# Mutating a minibinder against a DUF550 protein

The target is a DUF550 domain-containing protein from Flavobacteriaceae.

Target sequence: MDSINFHKVINWQRETFRHATALSKIAHLKQELEELEADIKEDKDSRLEFADCFILLFGAAECEGMTYSSIQMCIENKMEINYNRKWGDPDENGVVNHIK

Starting binder: SVRAALRELLSATDRFMERTAREIGAVEAALAAAGEEEREALEEERESLRRRLEQLRADREMFERSRPSIEANPEMFQGLRDDAEYFDERLRQ

Folding the sequences together gives this model.
């Protein structure tokens, strides 16, 4: 996704859901994550549910004042931090956390 | 150039921060006159605008700190003018 397409998606969301807030988009995202998890567990095609989740999260970030370049820079900064961390073993759900 | 694009984004961010601050002032004035029915919605709006202003300040600081990295990698940061234009579009609404 480039910046032009990102802004097209954001403008559509703002025009269509004029009263949505970051928190309302997070609440909706929680519902979509449940659907995504169910699709994966049932071996269903989950690609459109992944897209829904990305779109909602981008929209929530924009509601909080972030833009395309802000999100990009935050990811770059986070990856630099992650490259310098040590990581533990997977837990029972396969989740790996950093070692403090 | 990427330097010019970053300058445009920072300038647009400053304008959007100024508008956000004015919107907070308007909500605070409305709260001073609000009855009980309007109060909760106005308080939520004020808090949302305050969070937006804090995030805009944080982004501005992040871009200033990241200036050397951005200038060294112009191909990675091709969206800066698009973001500046987006803020200006929001200001016209």
């Amino acid at each position: 996704m480039d910046s032009i397409n990102f802004h097209k998606v954001i403008n559509w969301q703002r025009e269509t859901f004029r009263h949505a807030t970051a928190l309302s988009k997070i609440a909706h995202l929680k519902q979509e994550l449940e659907e995504l998890e169910a699709d994966i567990k049932e071996d269903k095609d989950s690609r459109l549910e992944f897209a829904d989740c990305f779109i909602l999260l981008f929209g929530a970030a924009e509601c909080e004042g972030m833009t395309y370049s802000s999100i990009q820079m935050c990811i770059e900064n986070k990856m630099e931090i992650n490259y310098n961390r040590k990581w533990g073993d997977p837990d029972e759900n396969g989740v790996v956390n950093h070692i403090k | 150039s990427v330097r010019a694009a970053l300058r445009e984004l920072l300038s647009a961010t400053d304008r959007f921060m100024e508008r956000t601050a004015r919107e907070i002032g308007a909500v605070e004035a409305a709260l001073a006159a609000a009855g009980e029915e309007e109060r909760e919605a106005l308080e939520e709006e004020r808090e949302s605008l305050r969070r937006r202003l804090e995030q805009l300040r944080a982004d501005r600081e992040m871009f200033e700190r990241s200036r050397p990295s951005i200038e060294a990698n112009p191909e990675m940061f091709q969206g800066l003018r698009d973001d500046a234009e987006y803020f200006d579009e929001r200001l016209r609404q």

All structures here, and all verdicts on whether a mutation helps, harms or preserves binding, are computed rather than measured.

## Mutant 1

Problem: Do the binder mutations Q55→E, S66→T and L80→F confer improved recognition of the target?

Solution: No, predicted recognition worsens sharply. In helix 2, Q55 lies against target E64, G65 and M66, and S66 against target M73; helix 3's L80 grazes target S69. The mutant has no reliable pose. Repulsion between the new glutamate and target E64 is one possible cause.

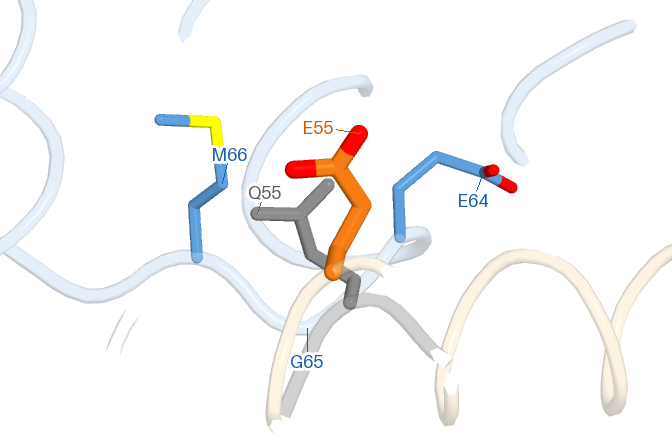
Q55→E near target E64, G65 and M66, with the old side chain gray, the new orange and target residues blue. Throughout, dashed lines are the polar contacts of just the one model drawn; the discussion ignores those that don't recur across predictions.

## Mutant 2

Problem: Would Q55→L with S66→M be a step backward?

Solution: No, the prediction is more like standing still. Both new side chains keep their predecessors' contacts, suggesting that neither position has to be polar. The starting binder remains the working design.

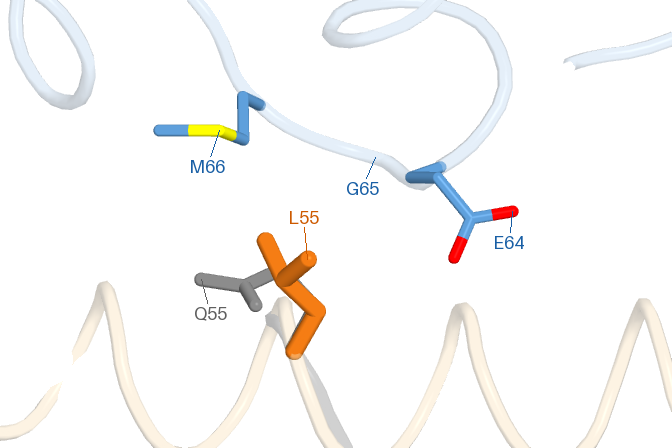
Q55→L beside target E64, G65 and M66, with the old binder overlaid on the new pose.

## Mutant 3

Problem: With I70→Y and R90→N, is binding tightened or loosened?

Solution: Greatly loosened, the model suggests, and placement becomes uncertain. I70 in helix 2 touches target M73, while R90 in helix 3 forms a salt bridge with target E62, despite the like charge of target R14 nearby. Short, neutral asparagine cannot supply that bridge.

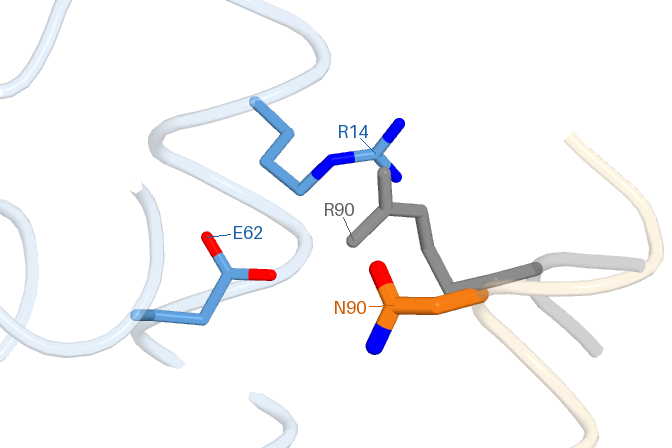
R90→N near target R14 and E62, overlaid on the earlier pose.

## Mutant 4

Problem: Do R51→L and M62→W improve binding?

Solution: No, predicted binding is much worse, with no dependable pose. Both sit in helix 2. Leucine cannot replace R51's salt bridge to target E64, and tryptophan may be too bulky where flexible M62 nestles against target S70, M73 and C74.

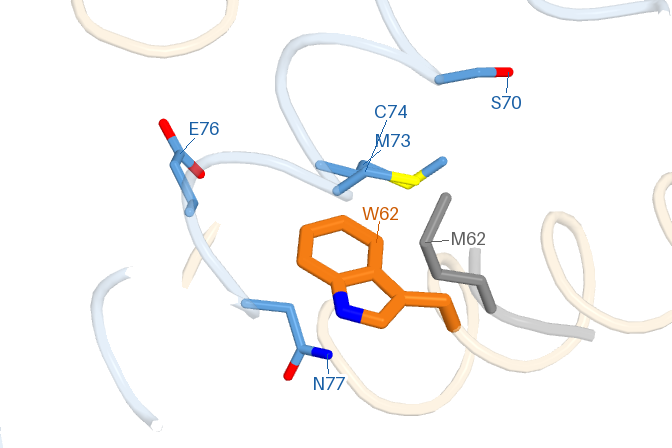
M62→W near target S70, M73 and C74.

## Mutant 5

Problem: Pick the word for binding with L56→F, D82→E and Q93→R: stronger or weaker?

Solution: Weaker, by prediction. L56 in helix 2 skims target G65, D82 in helix 3 hydrogen-bonds to target S3, and terminal Q93 hydrogen-bonds to target R14. The new arginine might repel R14, though the pose is too uncertain to tell.

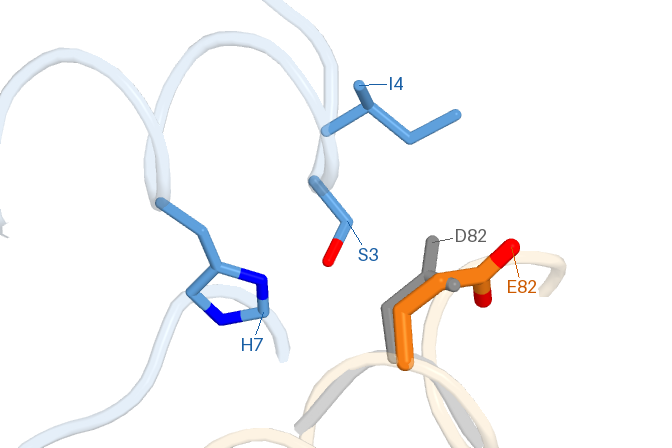
D82→E near target S3, I4 and H7.

## Mutant 6

Problem: How do M62→I and D83→T alter recognition?

Solution: Computed recognition worsens greatly, and no pose is trustworthy. Helix 3's D83 hydrogen-bonds to target H7, T67 and S69 and the backbone of Y68 and S69. Threonine probably cannot sustain this network, and branched isoleucine may fit M62's niche poorly.

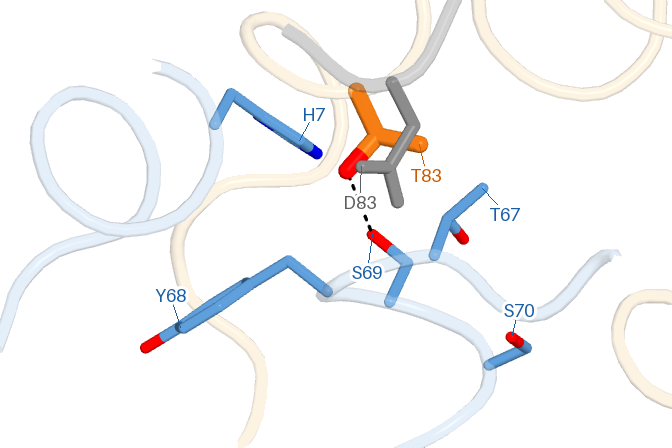
D83→T near target H7, T67, Y68 and S69.

## Mutant 7

Problem: Do Y86→V and R90→H confer improved recognition?

Solution: No, predicted recognition worsens, leaving placement unresolved. Y86 in helix 3 rests against target H7 and I10 and hydrogen-bonds to target E62. Valine lacks its ring and hydroxyl, and mostly neutral histidine likely weakens R90's pairing with E62.

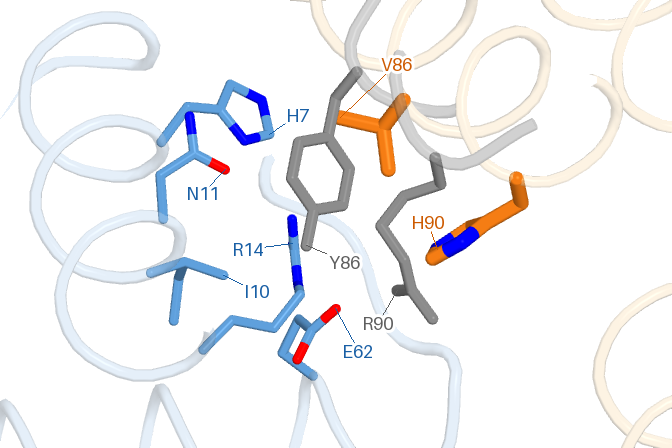
Y86→V and R90→H near target H7, I10, R14 and E62.

## Mutant 8

Problem: Would Q55→G, S66→Q and D82→L be a step backward?

Solution: No, a predicted step forward, and this becomes the working design. Q66 still touches target M73 and adds a hydrogen bond to target N77. L82 trades the hydrogen bond to target S3 for contact with both S3 and hydrophobic I4. G55 only brushes target E64, while neighboring L56 settles against target G65. No mutation can be credited alone.

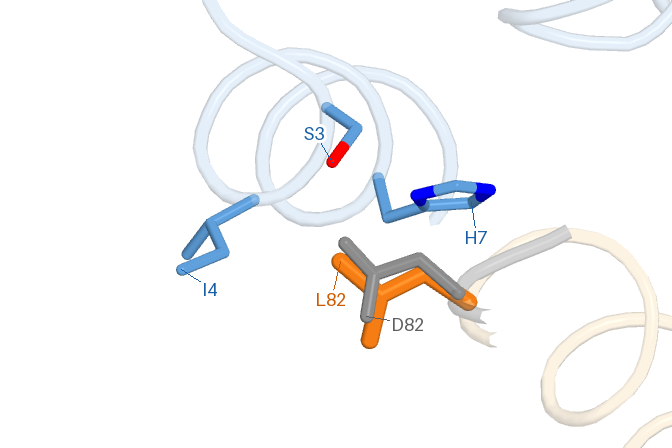
D82→L beside target S3, I4 and H7.

## Mutant 9

Problem: With Q66→V and L82→Y, is binding tightened or loosened?

Solution: Much loosened, by the look of the prediction, which finds no clear pose. Valine cannot hydrogen-bond to target N77, and tyrosine may crowd target S3 and I4.

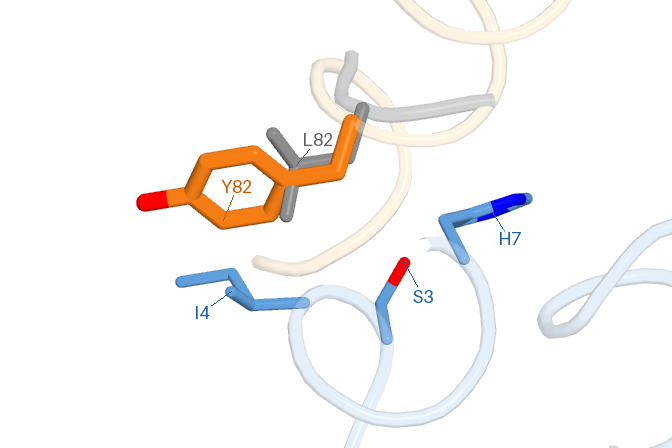
L82→Y near target S3, I4 and H7.

## Mutant 10

Problem: Do R51→N and Y86→Q improve binding?

Solution: No, modelled binding is far worse and the arrangement doubtful. Asparagine lacks the charge that pairs with target E64. Glutamine can hydrogen-bond, but presumably cannot cover target H7 and I10 as the ring does.

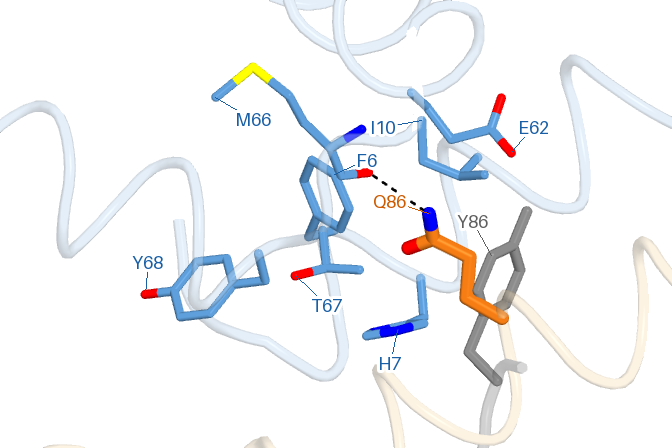
Y86→Q near target H7, I10 and E62.

## Mutant 11

Problem: Pick the word for binding with R51→L, L82→N and D83→H: stronger or weaker?

Solution: Far weaker in the model, without a settled pose. The mutations remove the charge facing target E64, the hydrophobic partner of target I4, and the carboxylate that accepts hydrogen bonds from the target's Y68 and S69 backbone. Any could matter.

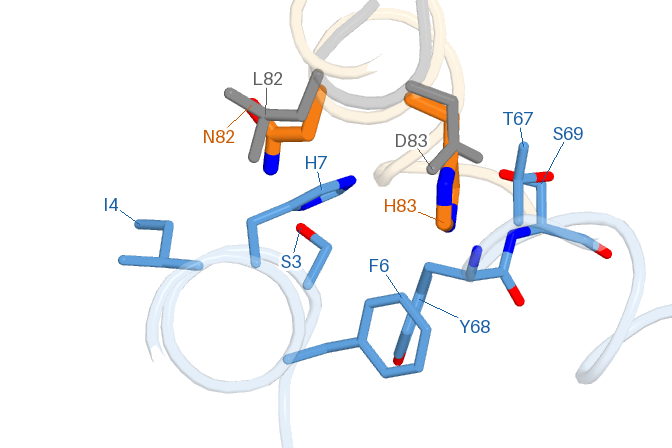
D83→H and L82→N near target S3, I4, H7, Y68 and S69, overlaid on the earlier pose.

## Mutant 12

Problem: How do R52→M, F63→L and Q93→N alter recognition?

Solution: Predicted recognition worsens. In helix 2, M52 touches target C63 but loses R52's hydrogen bond to its backbone, and L63 keeps target M73 but gives up the ring's contacts with target S69 and S70. N93 loses the hydrogen bond to target R14. The shorter side chains apparently reach too little.

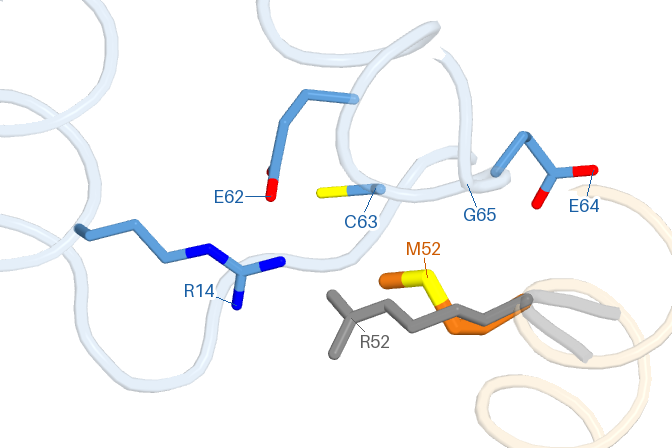
R52→M beside target C63, E64 and G65.

## Mutant 13

Problem: Do M76→H and E85→Q confer improved recognition?

Solution: Yes, computed recognition improves, giving a new working design. Binder H76, in a loop, keeps the backbone hydrogen bond to target Q72 and adds one to target E76, an acid well suited to histidine. Position 85 in helix 3 makes no lasting contact either way, though shedding its charge could contribute.

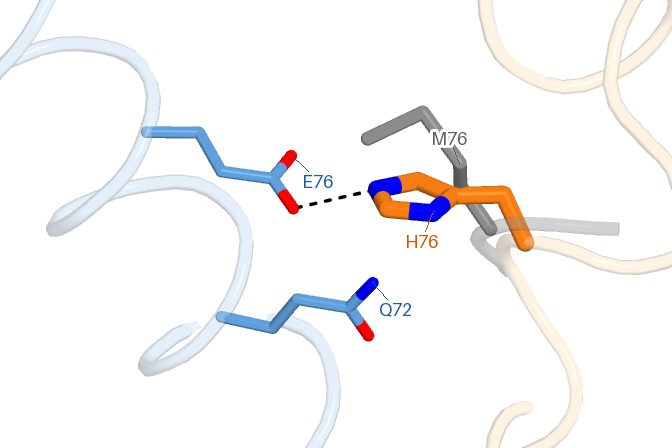
M76→H beside target Q72 and E76.

## Mutant 14

Problem: Would R52→F with F63→R be a step backward?

Solution: Yes, predicted binding worsens severely, and no convincing pose emerges. Phenylalanine cannot donate a hydrogen bond to the target's C63 backbone, and arginine probably brings an unwelcome charge against target M73.

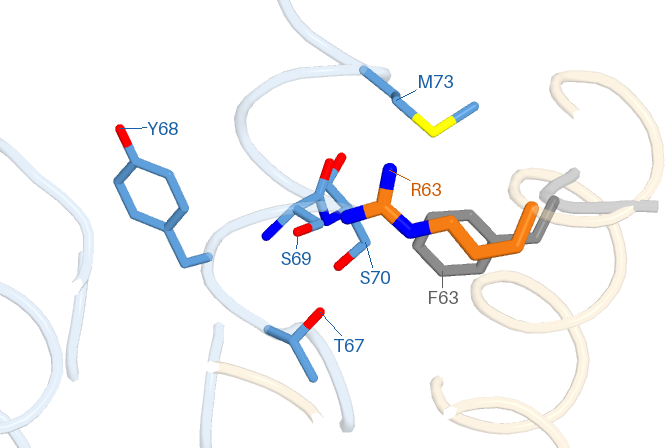
F63→R near target S69, S70 and M73, overlaid on the earlier pose.

## Mutant 15

Problem: With Q66→N and F87→I, is binding tightened or loosened?

Solution: Greatly loosened, according to the model. N66 still touches target M73 but seems too short to hydrogen-bond to target N77. In helix 3, I87 keeps F87's contact with target T67, while binder D59 stops resting against target S70. These modest changes do not fully explain the drop.

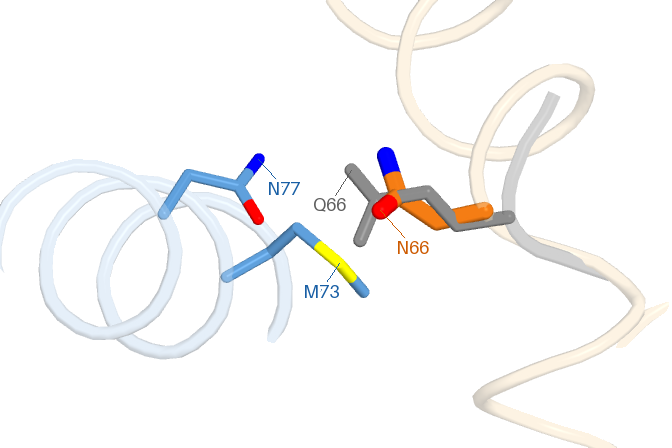
Q66→N beside target M73 and N77.

## Mutant 16

Problem: Do R51→L and L82→V improve binding?

Solution: No, binding is expected to be far worse, and placement is unreliable. The salt bridge to target E64 is again forfeited, and valine may fall short of target I4.

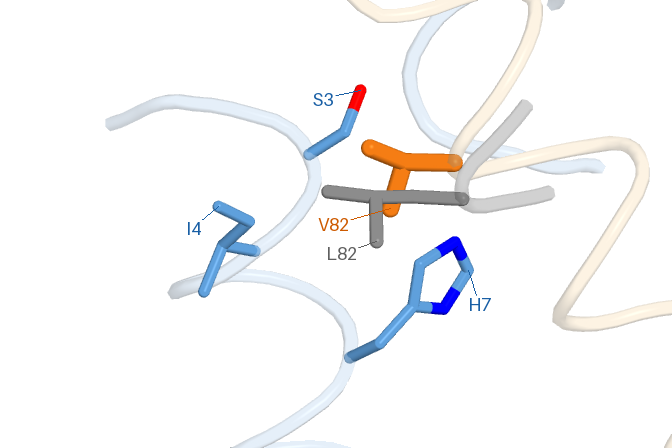
L82→V near target S3, I4 and H7.

## Mutant 17

Problem: Pick the word for binding with L56→A and F63→L: stronger or weaker?

Solution: Much weaker, as computed, with an ill-defined pose. Both side chains shrink, plausibly leaving gaps over target G65 and over target S69 and S70.

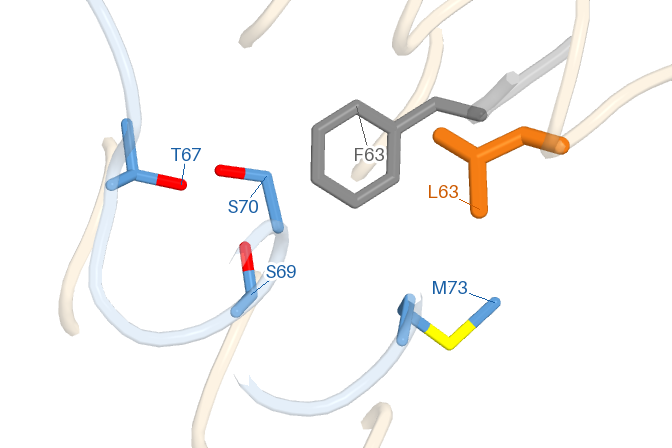
F63→L near target S69, S70 and M73.

## Mutant 18

Problem: How do F63→A, Y86→F and R90→L alter recognition?

Solution: Modelled recognition deteriorates greatly, and no pose is credible. Alanine removes the ring beside target M73, while the other mutations delete the hydroxyl and positive charge that engage target E62. Their separate costs are unknown.

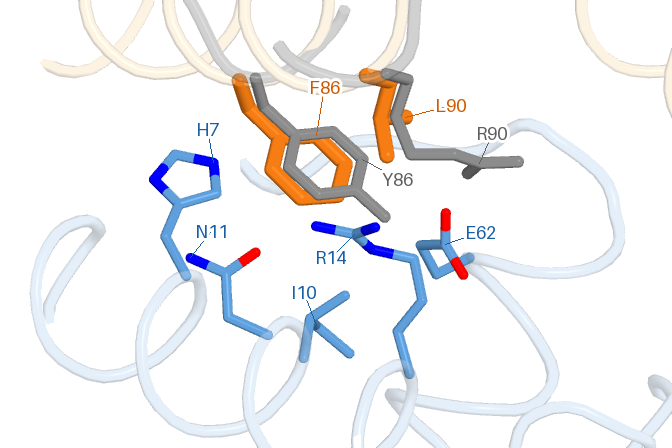
Y86→F and R90→L near target H7, I10, R14 and E62.

## Mutant 19

Problem: Do L9→Y and Q93→E confer improved recognition?

Solution: Yes, predicted recognition improves, and both are kept. Neither old residue holds a steady contact in the working design. Y9 reaches from helix 1 to touch and hydrogen-bond to target T67, as binder D83 loses its own bond there. E93 forms a salt bridge with target R14. Either or both may account for the gain.

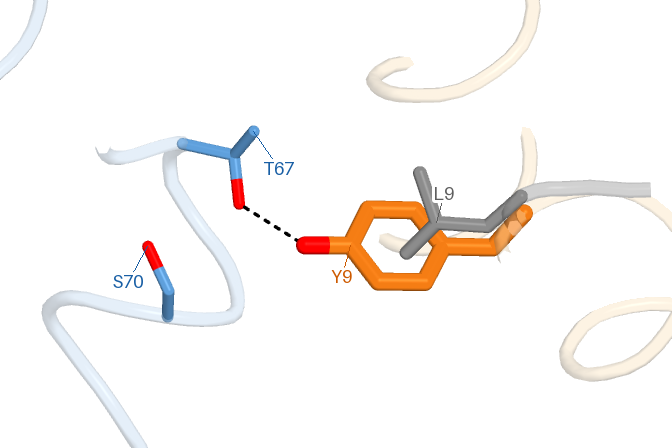
L9→Y beside target T67 and S70.

## What this target wants

Mutant 19 is the best design overall, predicted to bind far better than the start through a confidently modelled interface. It carries L9→Y, Q55→G, S66→Q, M76→H, D82→L, E85→Q and Q93→E.

Final binder: SVRAALREYLSATDRFMERTAREIGAVEAALAAAGEEEREALEEERESLRRRLEGLRADREMFERQRPSIEANPEHFQGLRLDAQYFDERLRE

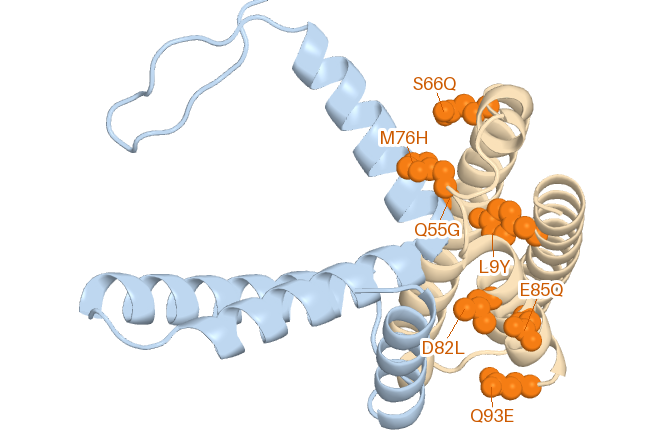
The final complex, with the target pale blue, the binder pale orange and changed side chains as orange spheres.

Because mutations come in groups, individual preferences are inferences. The predictions favor hydrophobic cover around target M73 from binder M62, F63, I70 and F77, with leucines at 56 and 82 against target G65 and I4.

They also favor complementary charges: binder R51 for target E64, R90 for target E62, and E93 for target R14. Binder D83 supplies a carboxylate for the target's Y68 and S69 backbone, and Y86 both a ring for target H7 and I10 and a hydroxyl for E62. Further hydrogen bonds call for side chains with enough reach: binder Y9 to target T67, R52 to target C63, Q66 to target N77 and H76 to target E76.

The predictions argue against like charges at binder positions 55 and 93, β-branched residues at 62 and 66, smaller or charged residues at 63, and giving up R51, D83, Y86 or R90.